How can a small helical protein cover a patch of oily side chains while also satisfying the charged groups around it? That is the problem posed by this site on a MarR family DNA-binding transcriptional regulator from Alphaproteobacteria, where leucines and aromatic rings lie close to arginines, lysines and a few acids.

The target sequence: MDVLELESFLPYRLYRLADAVSREFSKVYKDRHGLTRPEWRTLSGLGQRGTMTATALGEQSAMHKTKVSRAVAELERRRWLTRTTDENDRRVEHLTLTKAGLAAYREMVPLAKAFERELLAKLSASERAAISDGLAALEGALGKG

The starting minibinder, 64 residues long: SMSVDSFFEYTFNLLVEVMKERGASPEEIAEIEREFYRYESGEVPDDDEASAKILNMFRSFFAR

Predicted complex (target, then binder):
């Protein structure tokens, strides 16, 4: 009988690793500001790109409209973003981080970089290179390169 | 390039495609997709228990 050994199956291993890294990093934004993942994705998207429409943010994040709307509402409640109605289309809203929102984002950047350094510090230089090469190879094979 | 969150969703979708290739019903696919999006979006707490629920759904399917 041909049984799939799931624990060694590459797609499953990749899923588990992505989940584990994502959950460990989530402790940083949860402990610092009590943010959910959609709220963090919203904050970081606006922090990286500046002003965005709610539609563009939803599309970039691949989140359902309801989840985006709830995350935006929470950041607005914290006074971390403002919304401005488009001059030509009242259904279009532009989202921009306030000074406080931008400060919160900028505070998170070094914490994110520290997380990455701590993760990589557990590996040798040759192990880091092997991971980088392996990821590049997979990206190439999947047409992502 | 792909963000960490986009890659997480991508790996989920790879596993779903394998489930489809192995004969998963539309109902089974809809159920695991619903649980994943609730977990990924923060609708449920993203703790060990919520993560394990999705992993167990994969394990249960692939064990048969």
């Amino acid at each position: 009988m041909d049984v799939l050994e799931l624990e060694s199956f590459l797609p499953y291993r990749l899923y588990r690793l992505a989940d584990a890294v994502s959950r460990e990093f989530s402790k940083v934004y949860k402990d610092r500001h009590g943010l959910t993942r959609p709220e963090w994705r919203t904050l970081s998207g606006l922090g990286q790109r500046g002003t965005m429409t709610a539609t563009a943010l939803g599309e970039q994040s691949a989140m359902h409209k309801t989840k985006v709307s709830r995350a935006v509402a929470e950041l607005e409640r914290r006074r971390w973003l403002t919304r401005t109605t488009d001059e030509n289309d009242r259904r279009v809203e532009h989202l921009t981080l306030t000074k406080a929102g931008l400060a919160a984002y900028r505070e998170m950047v070094p914490l994110a970089k520290a997380f990455e350094r701590e993760l990589l510090a557990k590996l040798s230089a040759s192990e880091r290179a092997a991971i980088s090469d392996g990821l590049a190879a997979l990206e190439g094979a999947l047409g992502k390169g | 390039s792909m963000s960490v969150d986009s890659f997480f969703e991508y790996t989920f979708n790879l596993l779903v495609e394998v489930m489809k290739e192995r004969g998963a019903s539309p109902e089974e696919i809809a159920e695991i997709e619903r649980e994943f999006y609730r977990y990924e979006s923060g609708e449920v707490p993203d703790d060990d228990e919520a993560s394990a629920k999705i992993l167990n759904m994969f394990r249960s399917f692939f064990a048969r």

Every structure and outcome here is a computed prediction, with no experimental confirmation. Each trial mutates the best design so far, called the reference, and is compared with it.

## Trial 1: E9Q

Binder Glu9, in helix 1, only grazes target Ala62. Could removing its charge with E9Q give the binder a tighter hold?

No, the predicted hold stays similar. Gln9 brushes target Ala62 and Lys67, suggesting that the charge has little work to do in this pose. The starting design remains the reference.

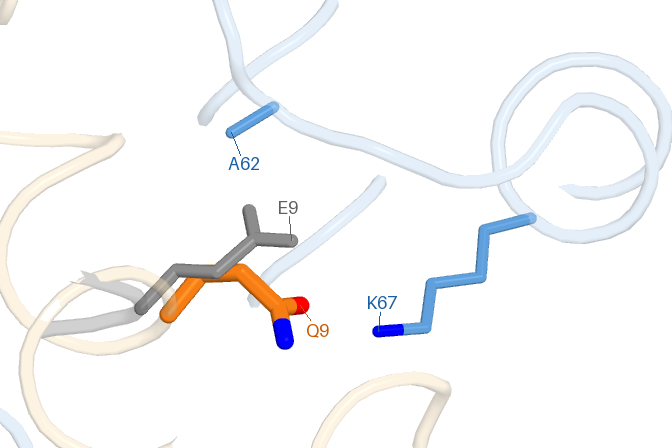
E9Q near target Ala62 and Lys67, with the old side chain gray, the new one orange and target residues blue. Each close-up shows one of several predicted models, with close polar atoms joined by dashes; the text counts only contacts that most of the models share.

## Trial 2: T11L/A63S

Binder Thr11 in helix 1 rests against target Leu14 and Tyr15, while binder Ala63 in helix 3 has no lasting contact. Does T11L/A63S weaken or strengthen binding?

Neither; predicted binding is steady, and the pair is set aside. Leu11 meets the same two residues and Ser63 stays off the target, so the extra hydrophobic bulk seems to add little.

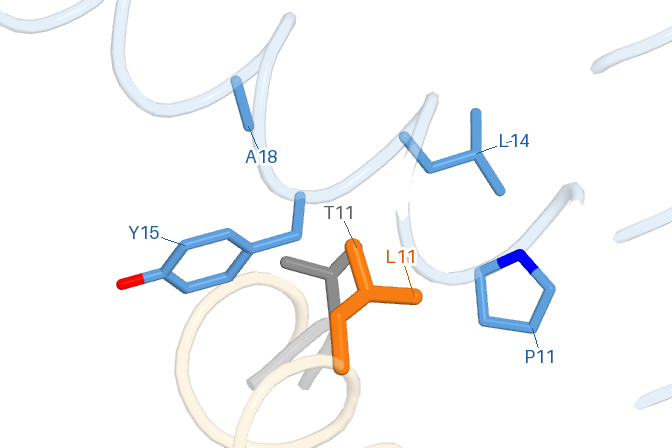
T11L among target Pro11, Leu14, Tyr15 and Ala18.

## Trial 3: S41N/D46N

Binder Ser41 in helix 2 touches target Lys67, and binder Asp46, in the following loop, forms salt bridges with target Lys30 and Arg37. Would S41N/D46N make the binder better?

Probably, yes, and this variant becomes the reference. Asn41 still touches Lys67. Asn46 lets go of the target, while neighbouring binder Asp47 takes over the bridge to Lys30. That rearrangement may help, but neither mutation can be credited alone.

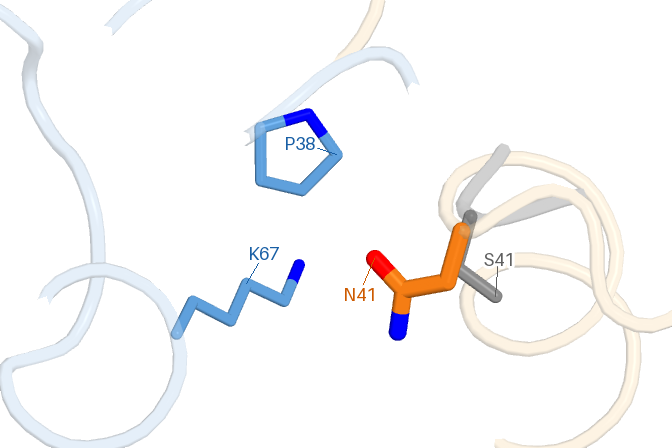
S41N near target Pro38 and Lys67, with the old binder laid onto the new pose.

## Trial 4: D5W/V18I

In helix 1, binder Asp5 hydrogen-bonds to target Ser22, pairs with Arg37 and contacts Arg41. Binder Val18 leans on target Phe9. Is binding up, down or flat after D5W/V18I?

Flat, in the prediction, so the reference stands. Trp5 lies against target Trp40 and Arg41, and Ile18 reaches target Pro11 as well as Phe9. The added packing may simply offset the lost polar contacts.

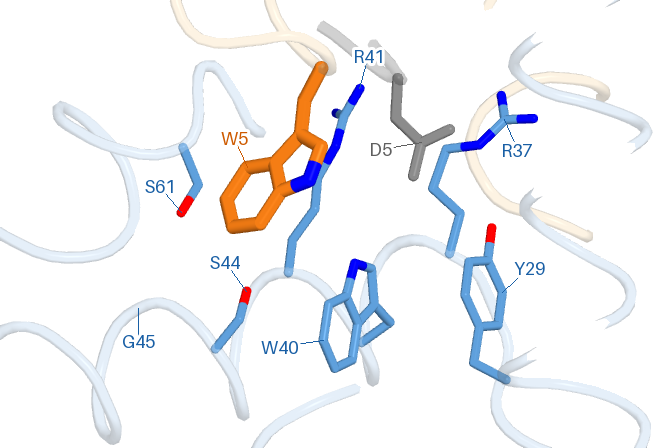
D5W with nearby target residues, including Arg37, Trp40 and Arg41.

## Trial 5: F8Y/F12I

Binder Phe8 and Phe12, a turn apart in helix 1, both contact target Tyr15, and Phe8 also covers target Ala18 and Asp19. Is F8Y/F12I affinity-enhancing, affinity-reducing or affinity-neutral?

It is predicted to be strongly affinity-reducing and is dropped. Both new residues keep the old partners, so the contacts do not explain the loss. A poorly accommodated hydroxyl or an ill-fitting branched side chain could be responsible.

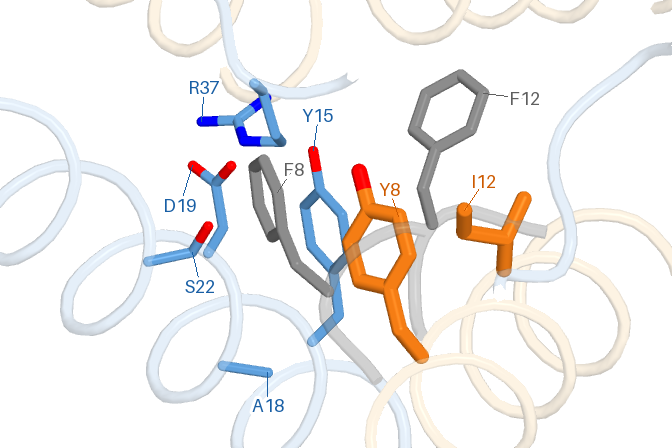
F8Y/F12I beside target Tyr15, Ala18 and Asp19.

## Trial 6: Y37D

Binder Tyr37, in helix 2, makes only glancing contact with target Lys67. Does the Y37D variant bind more tightly than the reference?

Yes, it is predicted to bind far more tightly, and it becomes the reference. Asp37 forms a salt bridge with Lys67, and binder Glu9 now pairs with that lysine too. A hydrogen bond also appears between the backbones of binder Glu40 and target Arg37. The gain belongs to this single mutation, probably because a carboxylate complements the lysine's positive charge better than a loosely placed ring does.

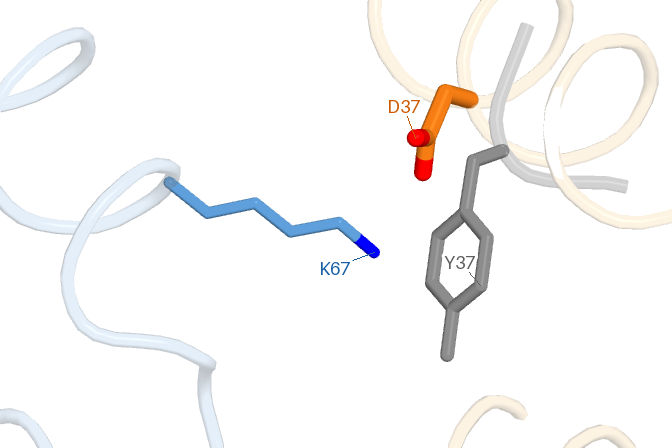
Y37D beside target Lys67.

## Trial 7: E43S/R59E

Binder Glu43, in a loop, skims target Arg70. Binder Arg59 in helix 3 pairs with target Glu7 but sits near the like charge of target Arg16. Could E43S/R59E tighten the hold?

No, the modelled hold is looser, and neither mutation is kept. Ser43 has no steady partner, while Glu59 touches target Leu6 and hydrogen-bonds to Tyr12. Giving up the Glu7 bridge, along with an acid near Arg70, may cost more than relieving the repulsion returns.

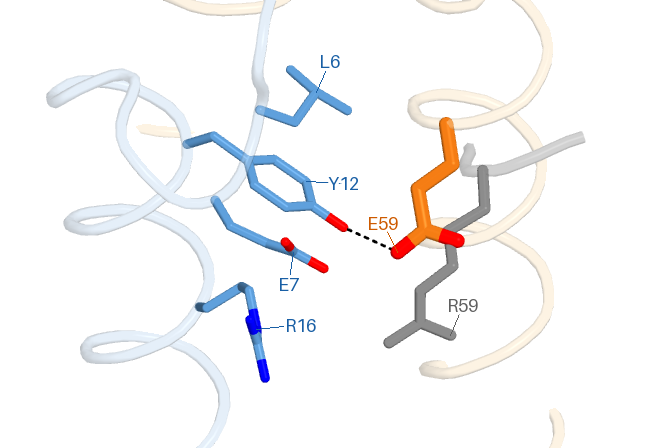
R59E among target Leu6, Glu7, Tyr12 and Arg16.

## Trial 8: D47E/S51H

In helix 3, binder Asp47 bridges to target Lys30, and binder Ser51 hydrogen-bonds to target Asp19 and Arg23. Both nestle against that arginine. Does D47E/S51H weaken or strengthen binding?

It greatly weakens predicted binding and is discarded. Glu47 keeps the Lys30 bridge and His51 the bond to Asp19, but both lose Arg23. The larger side chains plausibly spoil a close fit there, although their separate shares are unknown.

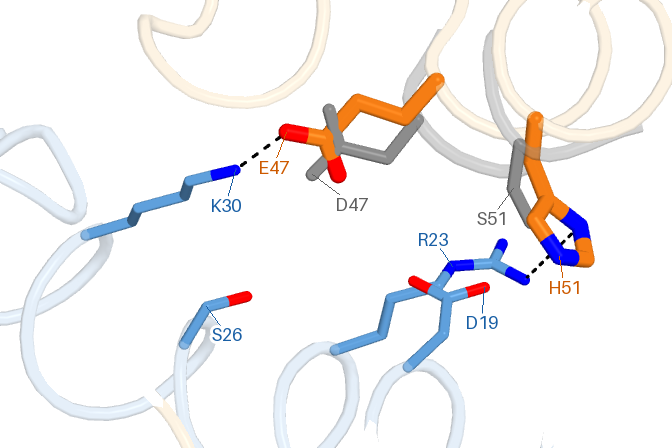
D47E/S51H with target Asp19, Arg23, Ser26 and Lys30.

## Trial 9: D5Y/F58Q

Binder Asp5 engages target Ser22, Arg37 and Arg41, while binder Phe58 in helix 3 rests on target Tyr15. Would D5Y/F58Q make the binder better?

Probably not; it looks worse, and the reference stays. Tyr5 loses those partners and merely brushes target Ala62, and binder Glu9 loses its bridge to target Arg41. Gln58 still meets Tyr15, but with a polar amide in place of a ring. Either change could account for the decline.

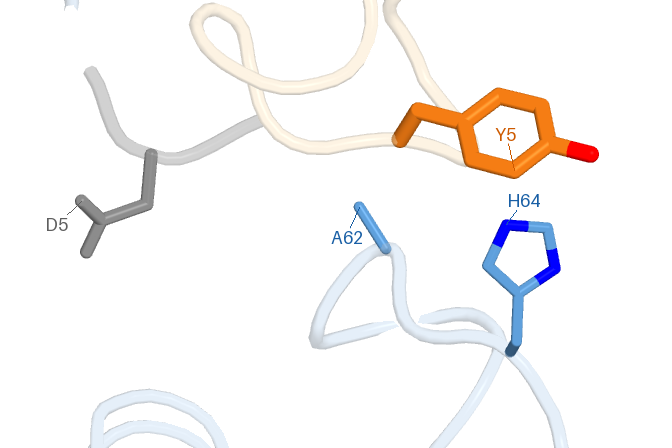
D5Y near target Ala62 and His64, with the old binder laid onto the new pose.

## Trial 10: F58D

Here the binder's Phe58, the ring against target Tyr15, changes alone. Does binding go up, go down or stay flat after F58D?

Predicted binding goes sharply down, and Phe58 is retained. The variant cannot be placed reliably on the target, so its contacts are unknown. A likely reason is that aspartate removes hydrophobic surface and puts a charge where water has little access.

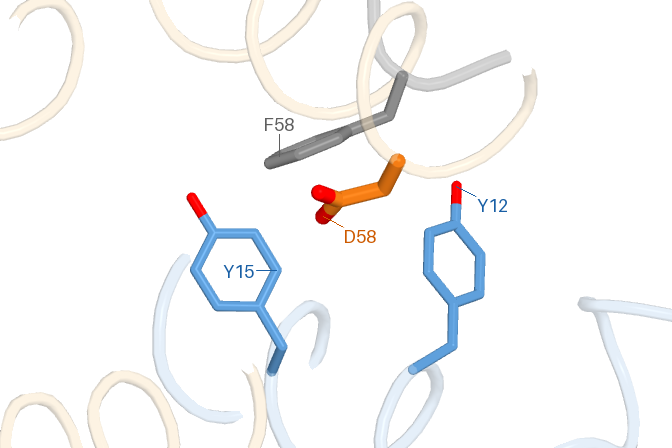
F58D with target Tyr12 and Tyr15.

## Trial 11: D37W/N41D

In helix 2, binder Asp37 pairs with target Lys67, and binder Asn41 lightly touches target Thr36, Pro38 and Arg70. Should D37W/N41D be classed as enhancing affinity, reducing it or leaving it alone?

It reduces computed affinity and is not carried forward. Trp37 lies along Lys67 and Asp41 supplies a replacement salt bridge, but binder Glu9 loses its own bridge to that lysine. This suggests that the placement of the acid matters, though the bulky tryptophan may also interfere.

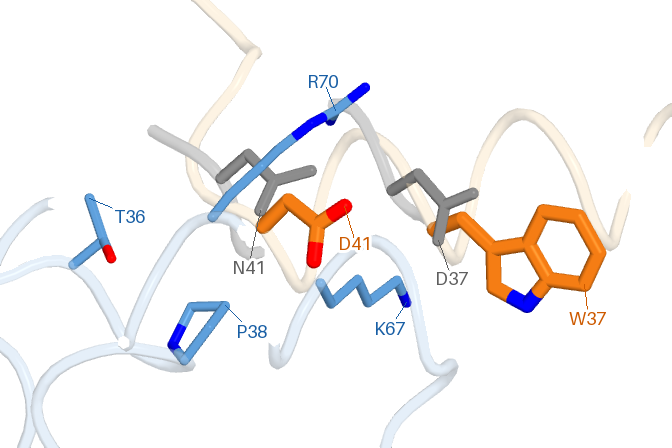
D37W/N41D near target Thr36, Pro38, Lys67 and Arg70.

## Trial 12: D48Q

Binder Asp48, in helix 3, forms a salt bridge with target Arg23. Does the D48Q variant bind more tightly than the reference?

No, predicted binding is essentially unchanged, and Asp48 stays. Gln48 hardly reaches the arginine, so this bridge appears dispensable. Ion pairs often yield little when water can solvate both partners nearly as well.

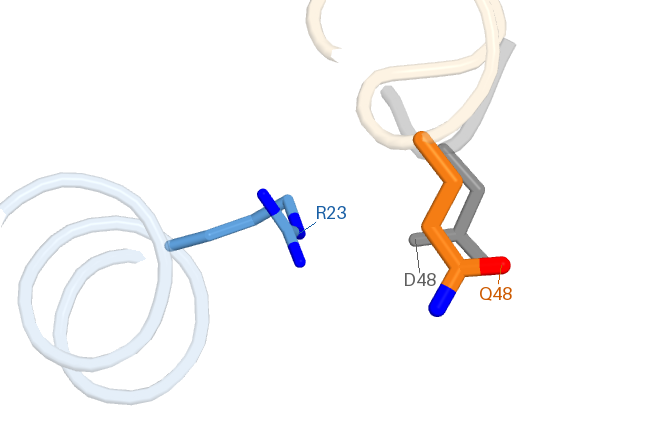
D48Q beside target Arg23.

## Trial 13: E9R/N41K

Binder Glu9 bridges target Arg41 and Lys67, while binder Asn41 sits loosely by target Thr36, Pro38 and Arg70. Could E9R/N41K give a tighter hold?

No, the predicted hold is far looser, and the pair is rejected. Arg9 loses both bridges and brings a like charge close to Lys67, which binder Lys41 also contacts. Two added positive charges probably repel this basic part of the target.

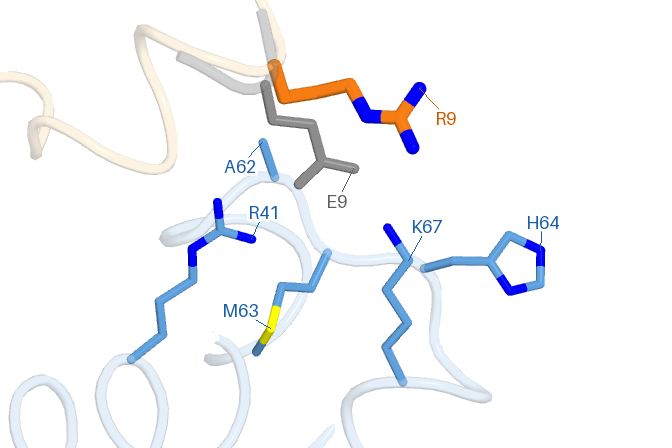
E9R among target Arg41, Ala62, His64 and Lys67.

## Trial 14: F8I/V18L

Binder Phe8 contacts target Tyr15, Ala18, Asp19 and Arg37, and binder Val18 meets target Phe9. Does F8I/V18L strengthen binding or weaken it?

It weakens modelled binding, so the reference holds. Leu18 keeps Phe9, but Ile8 no longer reaches Arg37, and binder Val4, Thr11 and Leu14 each lose a packing contact. The altered shapes may seat helix 1 less snugly, even though both new residues are hydrophobic.

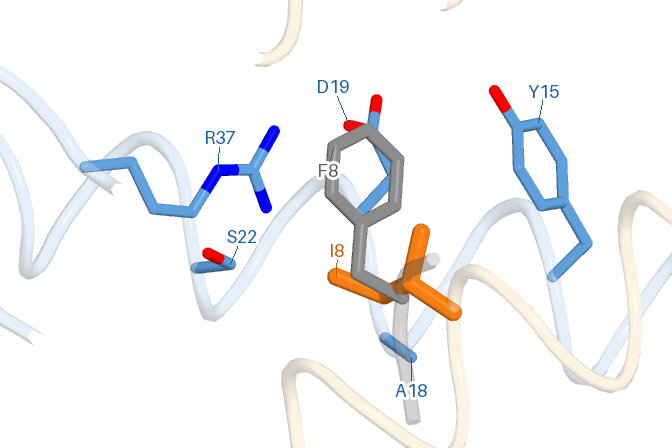
F8I beside target Tyr15, Ala18, Asp19 and Arg37.

## Trial 15: E9D/V18K

Binder Glu9 spans target Arg41 and Lys67, and farther along helix 1, Val18 lies on the ring of target Phe9. Would E9D/V18K improve the binder?

Probably not; it looks worse and is left behind. Asp9 pairs with target Arg37 and Arg41 but loses Lys67, while Lys18 still touches Phe9. The shorter acid may lack the needed reach, or a charge may be unwelcome on that oily patch.

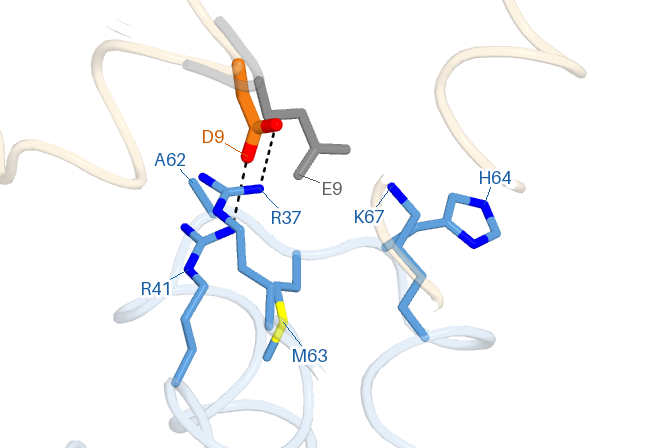
E9D near target Arg37, Arg41, Ala62 and Lys67.

## Trial 16: F62I

Near the end of helix 3, binder Phe62 covers target Leu4 and Leu6. Up, down or flat: where does binding go after F62I?

It is predicted to stay flat, and the reference is unchanged. Ile62 keeps Leu6 and gives up Leu4, suggesting that a smaller hydrophobic residue suffices at this edge.

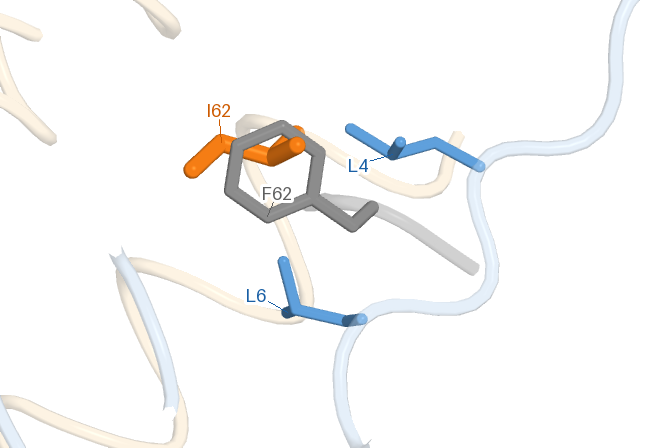
F62I beside target Leu4 and Leu6.

## Trial 17: M2Y/E9D

Binder Met2, ahead of helix 1, touches target Lys144, and binder Glu9 holds target Arg41 and Lys67. Is M2Y/E9D affinity-enhancing, affinity-reducing or neutral?

It is affinity-reducing in the prediction and is not kept. Tyr2 finds no stable contact, and Asp9, without either bridge, only grazes target Ala62. A second decline with Asp9 hints that length matters, but each time another mutation accompanies it.

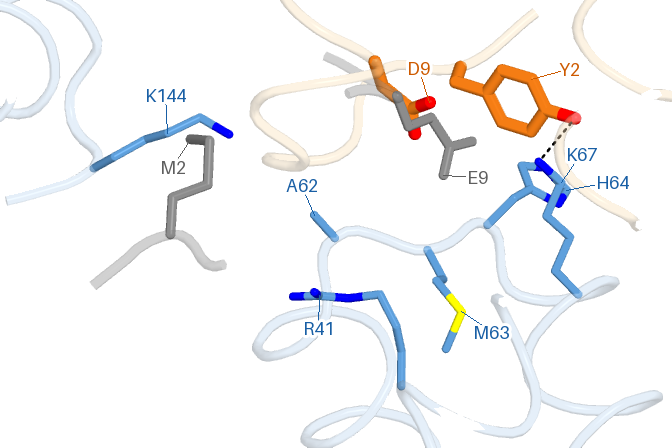
M2Y/E9D with target Arg41, Ala62, Lys67 and Lys144.

## Trial 18: F8K/N41S

Binder Phe8 lies across target Tyr15, Ala18, Asp19 and Arg37, and binder Asn41 skirts target Thr36, Pro38 and Arg70. Does the F8K/N41S variant bind more tightly than the reference?

Yes, it is predicted to, and it becomes the reference. Lys8 preserves the packing against Tyr15, Ala18 and Asp19, adding a salt bridge to Asp19 and a hydrogen bond to target Ser22. Ser41, the starting residue restored, makes only faint contacts. Lysine's hydrocarbon stem and charged tip plausibly outweigh its nearness to Arg37 and the loss of binder Glu9's bridge to target Lys67, although F8K is not tested alone.

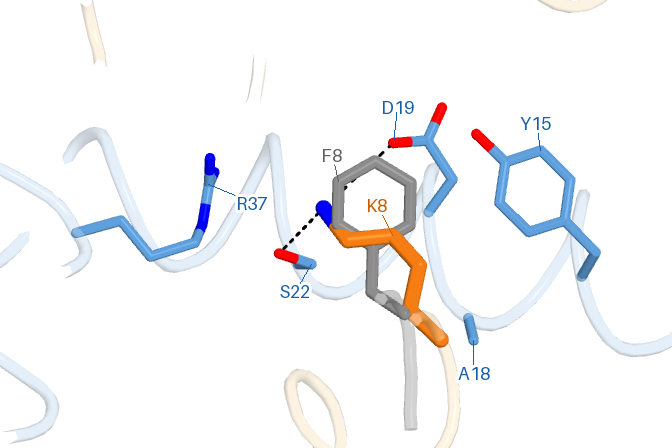
F8K among target Tyr15, Ala18, Asp19, Ser22 and Arg37.

## What the predictions favor

The best design overall is that of trial 18, which differs from the start by F8K/Y37D/D46N and is predicted to bind far better, in a confidently modelled pose.

Its sequence: SMSVDSFKEYTFNLLVEVMKERGASPEEIAEIEREFDRYESGEVPNDDEASAKILNMFRSFFAR

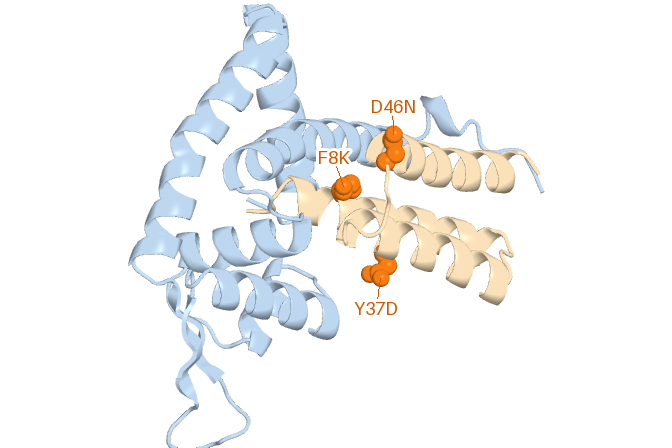
The whole final complex, with the target pale blue, the binder pale orange and the side chains that differ from the start as orange spheres.

The predictions favor a hydrophobic centre over target Phe9, Pro11, Tyr12, Leu14 and Tyr15, supplied by binder Phe7, Thr11, Phe12, Leu15, Val18, Phe36, Leu55 and Phe58. Position 58 does best with its ring, whereas positions 11 and 62 tolerate the hydrophobic replacements tried.

Around that centre, they favor well-placed polar groups. The clearest case is binder Asp37 facing target Lys67. Paired mutations give more tentative support to binder Lys8 and a small Ser51 at target Asp19, binder Glu9 at target Arg41, binder Asp47 at target Lys30 with a neutral residue at binder position 46, and binder Arg59 at target Glu7.

They disfavor an acid at binder position 58, positive charges near target Lys67, and added bulk at binder positions 47 and 51 together. Across the site, the preferred side chains appear to be those whose length and charge let them reach a partner without disturbing the packing beside it.